# Substitutions in a nanobody directed at the flagellar secretion chaperone FliS

Target, bacterial FliS: MMNNPYLEIMVANANPVRLVIMLYEKAINCLENALEIGDTEDFDMQRSKYEEMGRALEIISVLDAILDMEKGGEIAKNLREIYRSLTDELTYQMLKEDKERLEKVVKILKNLKSAWEEVERIHYGKAQKVAPGV

Starting nanobody, numbered sequentially: QVQLVETGGGLVQPGGSLKLSCAASGSISSIDAVGWYRQAPGKQRELVATMILGRFILSEDSVKGRFTISRDNAKNTVYLQMNSLKPEDTAVYYCNANNLMNPPLNYWGQGTQVTVSS

All structures and binding effects described here were computed, and none is an experimental finding.

## Round 1: aspartate 32 to histidine, isoleucine 52 to proline

These nanobody substitutions were predicted to weaken binding relative to the starting design. Asp32 in CDR1 had grazed the target's Ile66, while Ile52 in CDR2 had rested against its Leu19, Leu23 and Val62. The variant could not be placed reliably, perhaps because proline distorted CDR2.

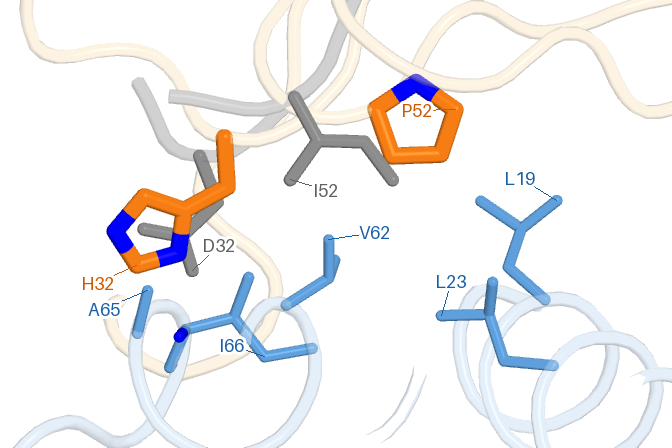
Substitutions to His32 and Pro52 near target Leu19, Leu23, Val62 and Ile66, with old side chains gray, new ones orange and target residues blue. Here and below, any dashes link polar atoms that lie close in one sampled model; only those that persist from model to model count as bonds in the text.

## Round 2: aspartate 32 to asparagine, tyrosine 107 to methionine

Relative to the starting design, this pair strengthened the predicted association, and it became the current lead. Asn32 lay more closely against the target's Ile66, plausibly because a neutral amide is better tolerated than a charge beside a hydrocarbon side chain. Position 107 in CDR3 made no lasting contact as either residue. The nanobody shifted, bringing its Leu53 onto target Val62 and breaking the salt bridge from its Asp61 to target Lys26.

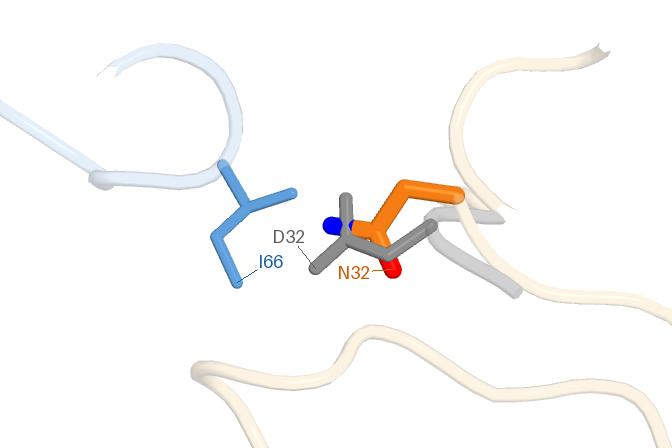
Aspartate 32 to asparagine beside target Ile66.

## Round 3: leucine 100 to isoleucine, proline 103 to tryptophan

The predictions for these CDR3 substitutions indicated a gain in affinity, and both were carried forward. Ile100 kept the target's Leu19 and Ile66 but gave up Pro16. Whereas Pro103 had only brushed target Pro16 and Tyr124, Trp103 spread across Pro16, Val17, Val119 and His123. Burial of this largely nonpolar patch under the broad indole ring was a likely contributor, although the two effects were not separated.

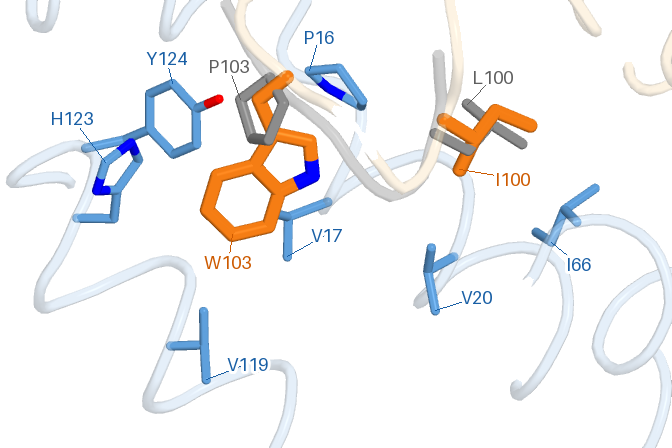
Substitutions to Ile100 and Trp103 among target Pro16, Val17, Ile66, Val119 and His123.

## Round 4: isoleucine 52 to leucine, leucine 53 to asparagine

The modelled effect was a large impairment, and no dependable complex emerged. In the current lead, these CDR2 residues together covered the target's Leu23, Val62, Ala65 and Ile66. A polar amide may have suited that helical surface poorly, and the different branching of leucine may also have mattered.

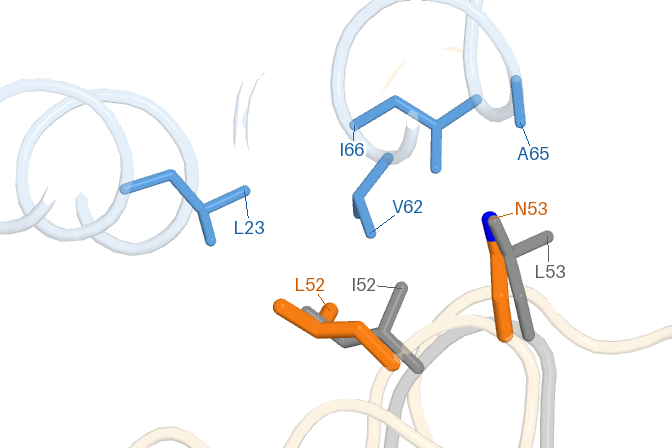
Substitutions to Leu52 and Asn53 near target Leu23, Val62, Ala65 and Ile66.

## Round 5: asparagine 32 to aspartate, tryptophan 103 to tyrosine

Incorporating these substitutions sharply reduced predicted affinity. Position 32 only skimmed the target's Ile66 before and after, but Tyr103 left the tryptophan's patch for glancing contacts with target Asn13, Asp68, Glu70 and Lys71. The nanobody shifted, and although its Met101 found new partners, framework contacts with target Asn13 and Ala14 were lost. This suggested that Trp103 had helped fix the orientation.

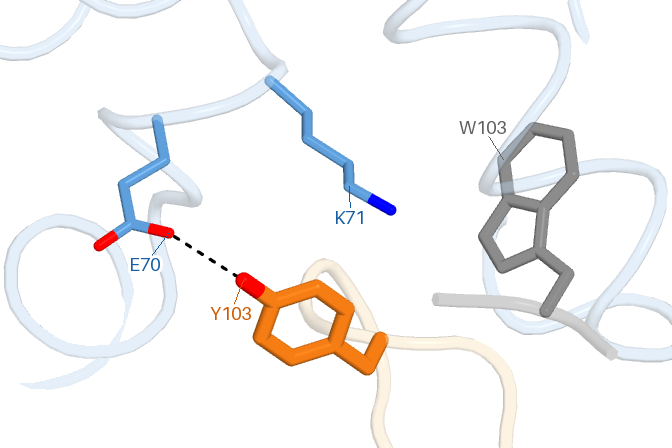
Tryptophan 103 to tyrosine near target Glu70 and Lys71, with the old nanobody laid onto the new pose.

## Round 6: leucine 53 to tyrosine, isoleucine 100 to threonine

Built from the current lead, this variant was predicted to be much the weaker binder, and its position on FliS was uncertain. Both original side chains had met the target's Ile66, one from CDR2 and one from CDR3. Added bulk at 53 or a hydroxyl at 100 could each have disturbed that nonpolar junction.

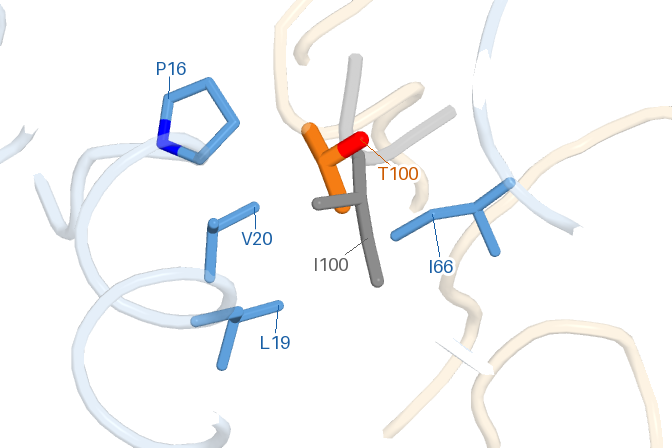
Isoleucine 100 to threonine near target Pro16, Leu19, Val20 and Ile66.

## Round 7: isoleucine 52 to phenylalanine

Taken alone, this substitution was predicted to bind far less tightly than the current lead. Phe52 nevertheless kept the target's Leu23 and Val62 and added Leu19, while the nanobody's Asn106 reached target Pro16. The contacts did not explain the loss; possibly the site required the particular shape of isoleucine.

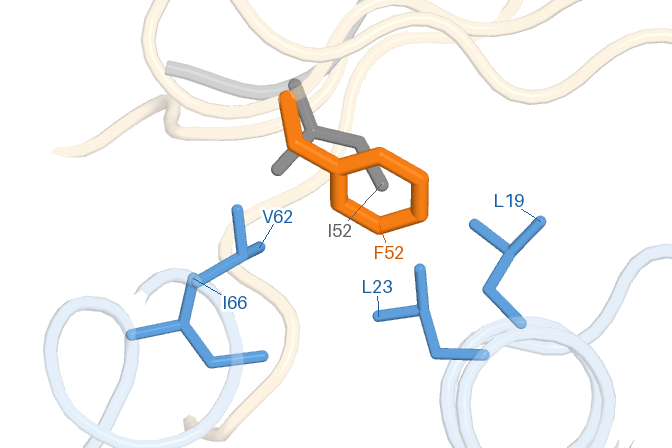
Isoleucine 52 to phenylalanine among target Leu19, Leu23, Val62 and Ile66.

## Round 8: leucine 53 to tyrosine, asparagine 102 to serine

Relative to the current lead, this pair greatly weakened the predicted association and yielded no credible binding geometry. Asn102 in CDR3 had made only marginal contact with the target's Asp68 and Lys71. Suspicion therefore fell on Tyr53, whose ring may have fitted poorly against target Val62, Ala65 and Ile66.

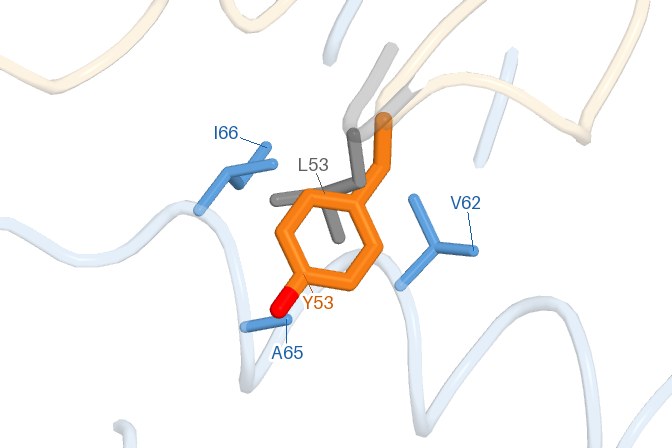
Leucine 53 to tyrosine beside target Val62, Ala65 and Ile66.

## Round 9: asparagine 32 to glycine, tryptophan 103 to methionine

The computed result was a large loss in affinity, with no settled placement of the nanobody. Methionine, though hydrophobic, lacks the flat surface that tryptophan had laid over the target's Pro16 and Val17. Glycine may also have loosened CDR1.

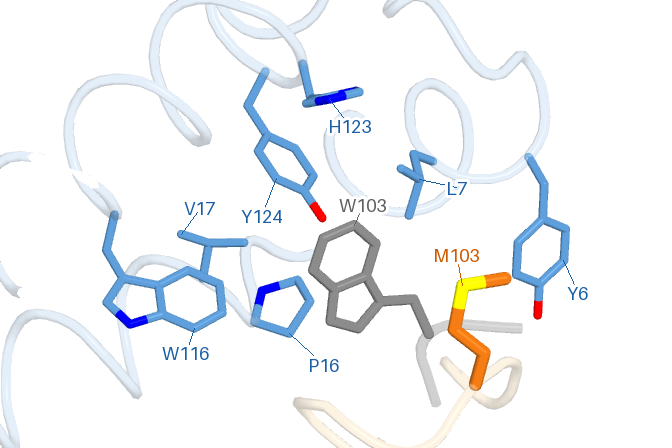
Tryptophan 103 to methionine near target Pro16, Val17, Trp116 and His123.

## Round 10: isoleucine 52 to asparagine, phenylalanine 56 to glutamate

These CDR2 substitutions brought a severe predicted impairment and left the complex undefined. Phe56 had covered the target's Leu23, Glu58, Ile59 and Val62, sharing two partners with Ile52. Two polar replacements probably dismantled this hydrophobic cluster, and the new carboxylate risked repulsion from target Glu58.

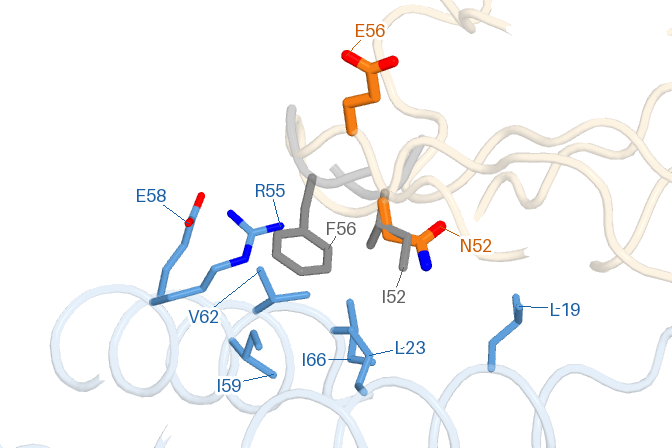
Substitutions to Asn52 and Glu56 near target Leu23, Glu58, Ile59 and Val62, with the variant laid onto the earlier pose.

## Round 11: methionine 107 to tyrosine

Incorporating this reversion greatly raised predicted affinity, and the variant became the current lead. Neither side chain held a persistent contact with FliS, and the only addition was between the nanobody's Asn102 and target Lys71. Tyrosine may have acted indirectly, by supporting the CDR3 conformation. In hindsight, the gain in round 2 probably came from Asn32.

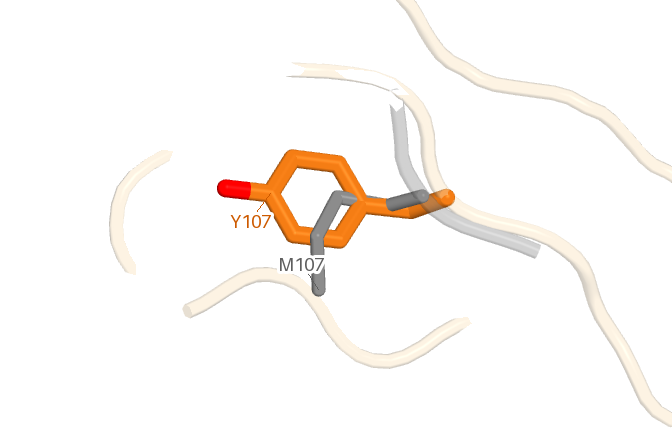
Methionine 107 to tyrosine, with no target residue close enough to be drawn.

## Round 12: isoleucine 100 to leucine, tryptophan 103 to phenylalanine

Derived from the updated lead, this variant was predicted to be a far weaker binder. Leu100 regained the target's Pro16, and Phe103 retained all the tryptophan's partners. Elsewhere, the nanobody's Leu53 gained target Ala65 and its Asn102 lost Lys71. These small differences hardly accounted for the result, though the smaller ring may have filled its site less completely.

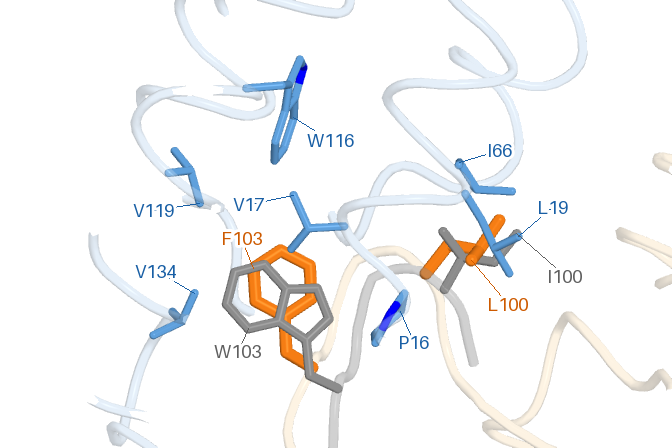
Substitutions to Leu100 and Phe103 among target Pro16, Val17, Leu19, Ile66 and Val119.

## Round 13: asparagine 102 to arginine, tryptophan 103 to phenylalanine

Taken together, these substitutions were expected to bind less tightly than the current lead. Arg102 exchanged contact with the target's Lys71 for salt bridges to its Asp68 and Glu70. Phe103 kept target Pro16 and Val17 but lost Val119 and His123, and framework Tyr37 left target Ala14. The charge pairing apparently did not repay the lost packing.

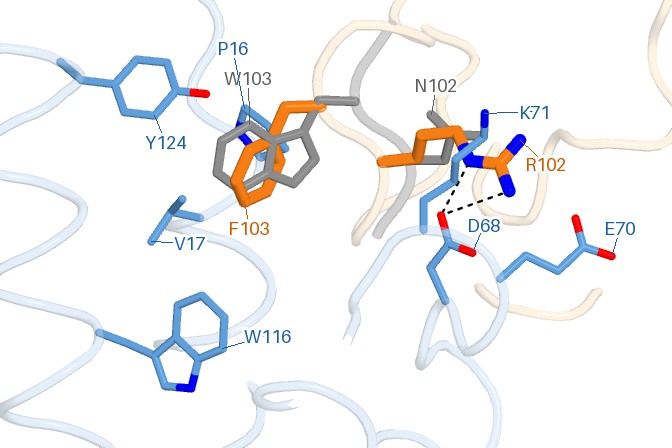
Substitutions to Arg102 and Phe103 near target Pro16, Val17, Asp68, Glu70 and Lys71.

## Round 14: leucine 53 to tyrosine, leucine 58 to proline

Relative to the current lead, this pair markedly weakened the modelled association. Like the earlier Tyr53 variants, it could not be positioned with confidence. Leu58 in CDR2 had lain against the target's Leu23 and Lys26, and proline may have both removed that cover and strained the backbone.

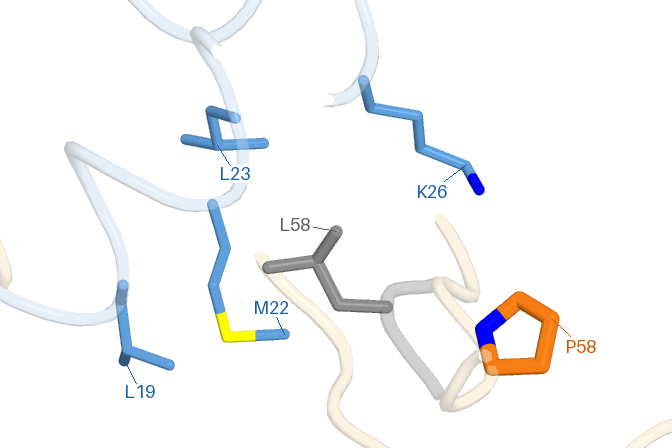
Leucine 58 to proline near target Met22, Leu23 and Lys26, with the variant laid onto the earlier pose.

## Round 15: proline 104 to aspartate

The prediction showed no real difference in affinity, and the substitution was not retained. Pro104 in CDR3 had no regular partner, whereas Asp104 formed a salt bridge with the target's Lys71. The cost of removing water from both charges may have cancelled their attraction.

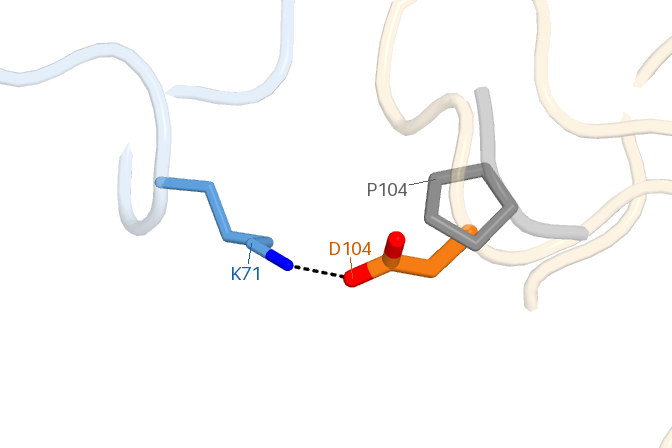
Proline 104 to aspartate beside target Lys71.

## Round 16: phenylalanine 56 to valine, leucine 58 to aspartate

The predicted effect was a large impairment. Val56 kept none of the aromatic ring's contacts, and Asp58 stayed against the target's Lys26 but released Leu23. Neighboring CDR2 contacts rearranged, and the nanobody's Lys64 no longer lay close to the like charge of target Lys26. That relief seemingly could not offset the uncovering of target Leu23 and Ile59.

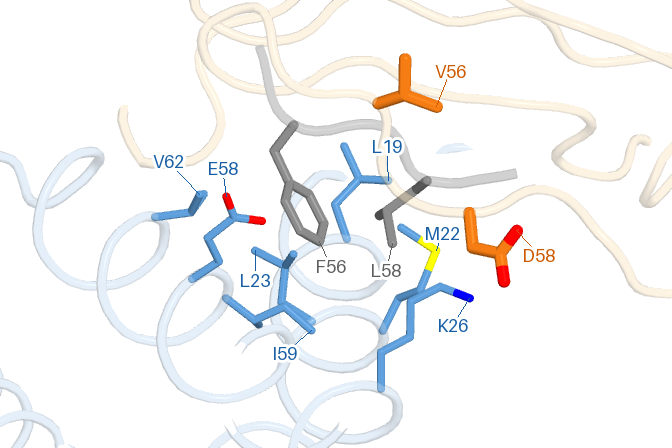
Substitutions to Val56 and Asp58 near target Leu23, Lys26, Glu58, Ile59 and Val62.

## The resulting design and the preferences of FliS

The best design was the round 11 variant, which differed from the start by Asn32, Ile100 and Trp103. It had a confidently modelled interface and was predicted to bind far better than the starting nanobody.

Final sequence: QVQLVETGGGLVQPGGSLKLSCAASGSISSINAVGWYRQAPGKQRELVATMILGRFILSEDSVKGRFTISRDNAKNTVYLQMNSLKPEDTAVYYCNANNIMNWPLNYWGQGTQVTVSS

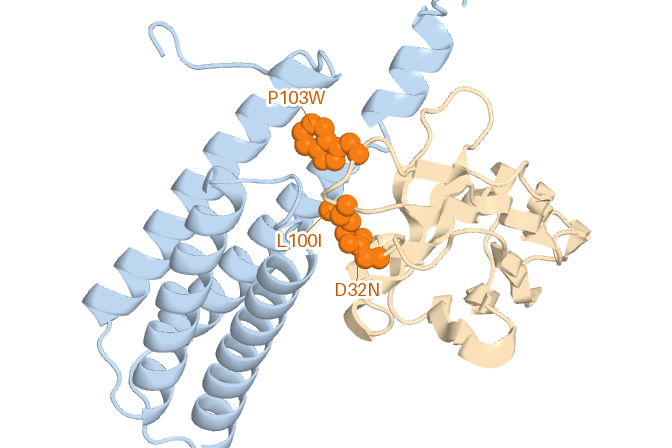
The final complex, with FliS pale blue, the nanobody pale orange and side chains that differ from the start as orange spheres.

The predictions favored closely fitted hydrophobic side chains over the target's helices. In CDR2, these were Ile52, Leu53, Phe56 and Leu58, covering target Leu23, Ile59, Val62 and Ile66. In CDR3, Ile100 and Met101 met target Leu19, Ile66, Leu67 and Trp116, while the large ring of Trp103 spanned Pro16, Val17, Val119 and His123. Framework residues added contacts around target Ala14 and Met22. A neutral asparagine appeared preferable at nanobody position 32, and tyrosine was favored over methionine at 107 despite making no steady contact.

The predictions argued against phenylalanine at 52 and, less directly because these changes came in pairs, against tyrosine at 53, smaller residues at 103, and polar residues or proline within the CDR2 cluster. New salt bridges to the target's Asp68, Glu70 and Lys71 accompanied no predicted gain, so preserving the nonpolar fit appeared to matter more than adding charge pairs.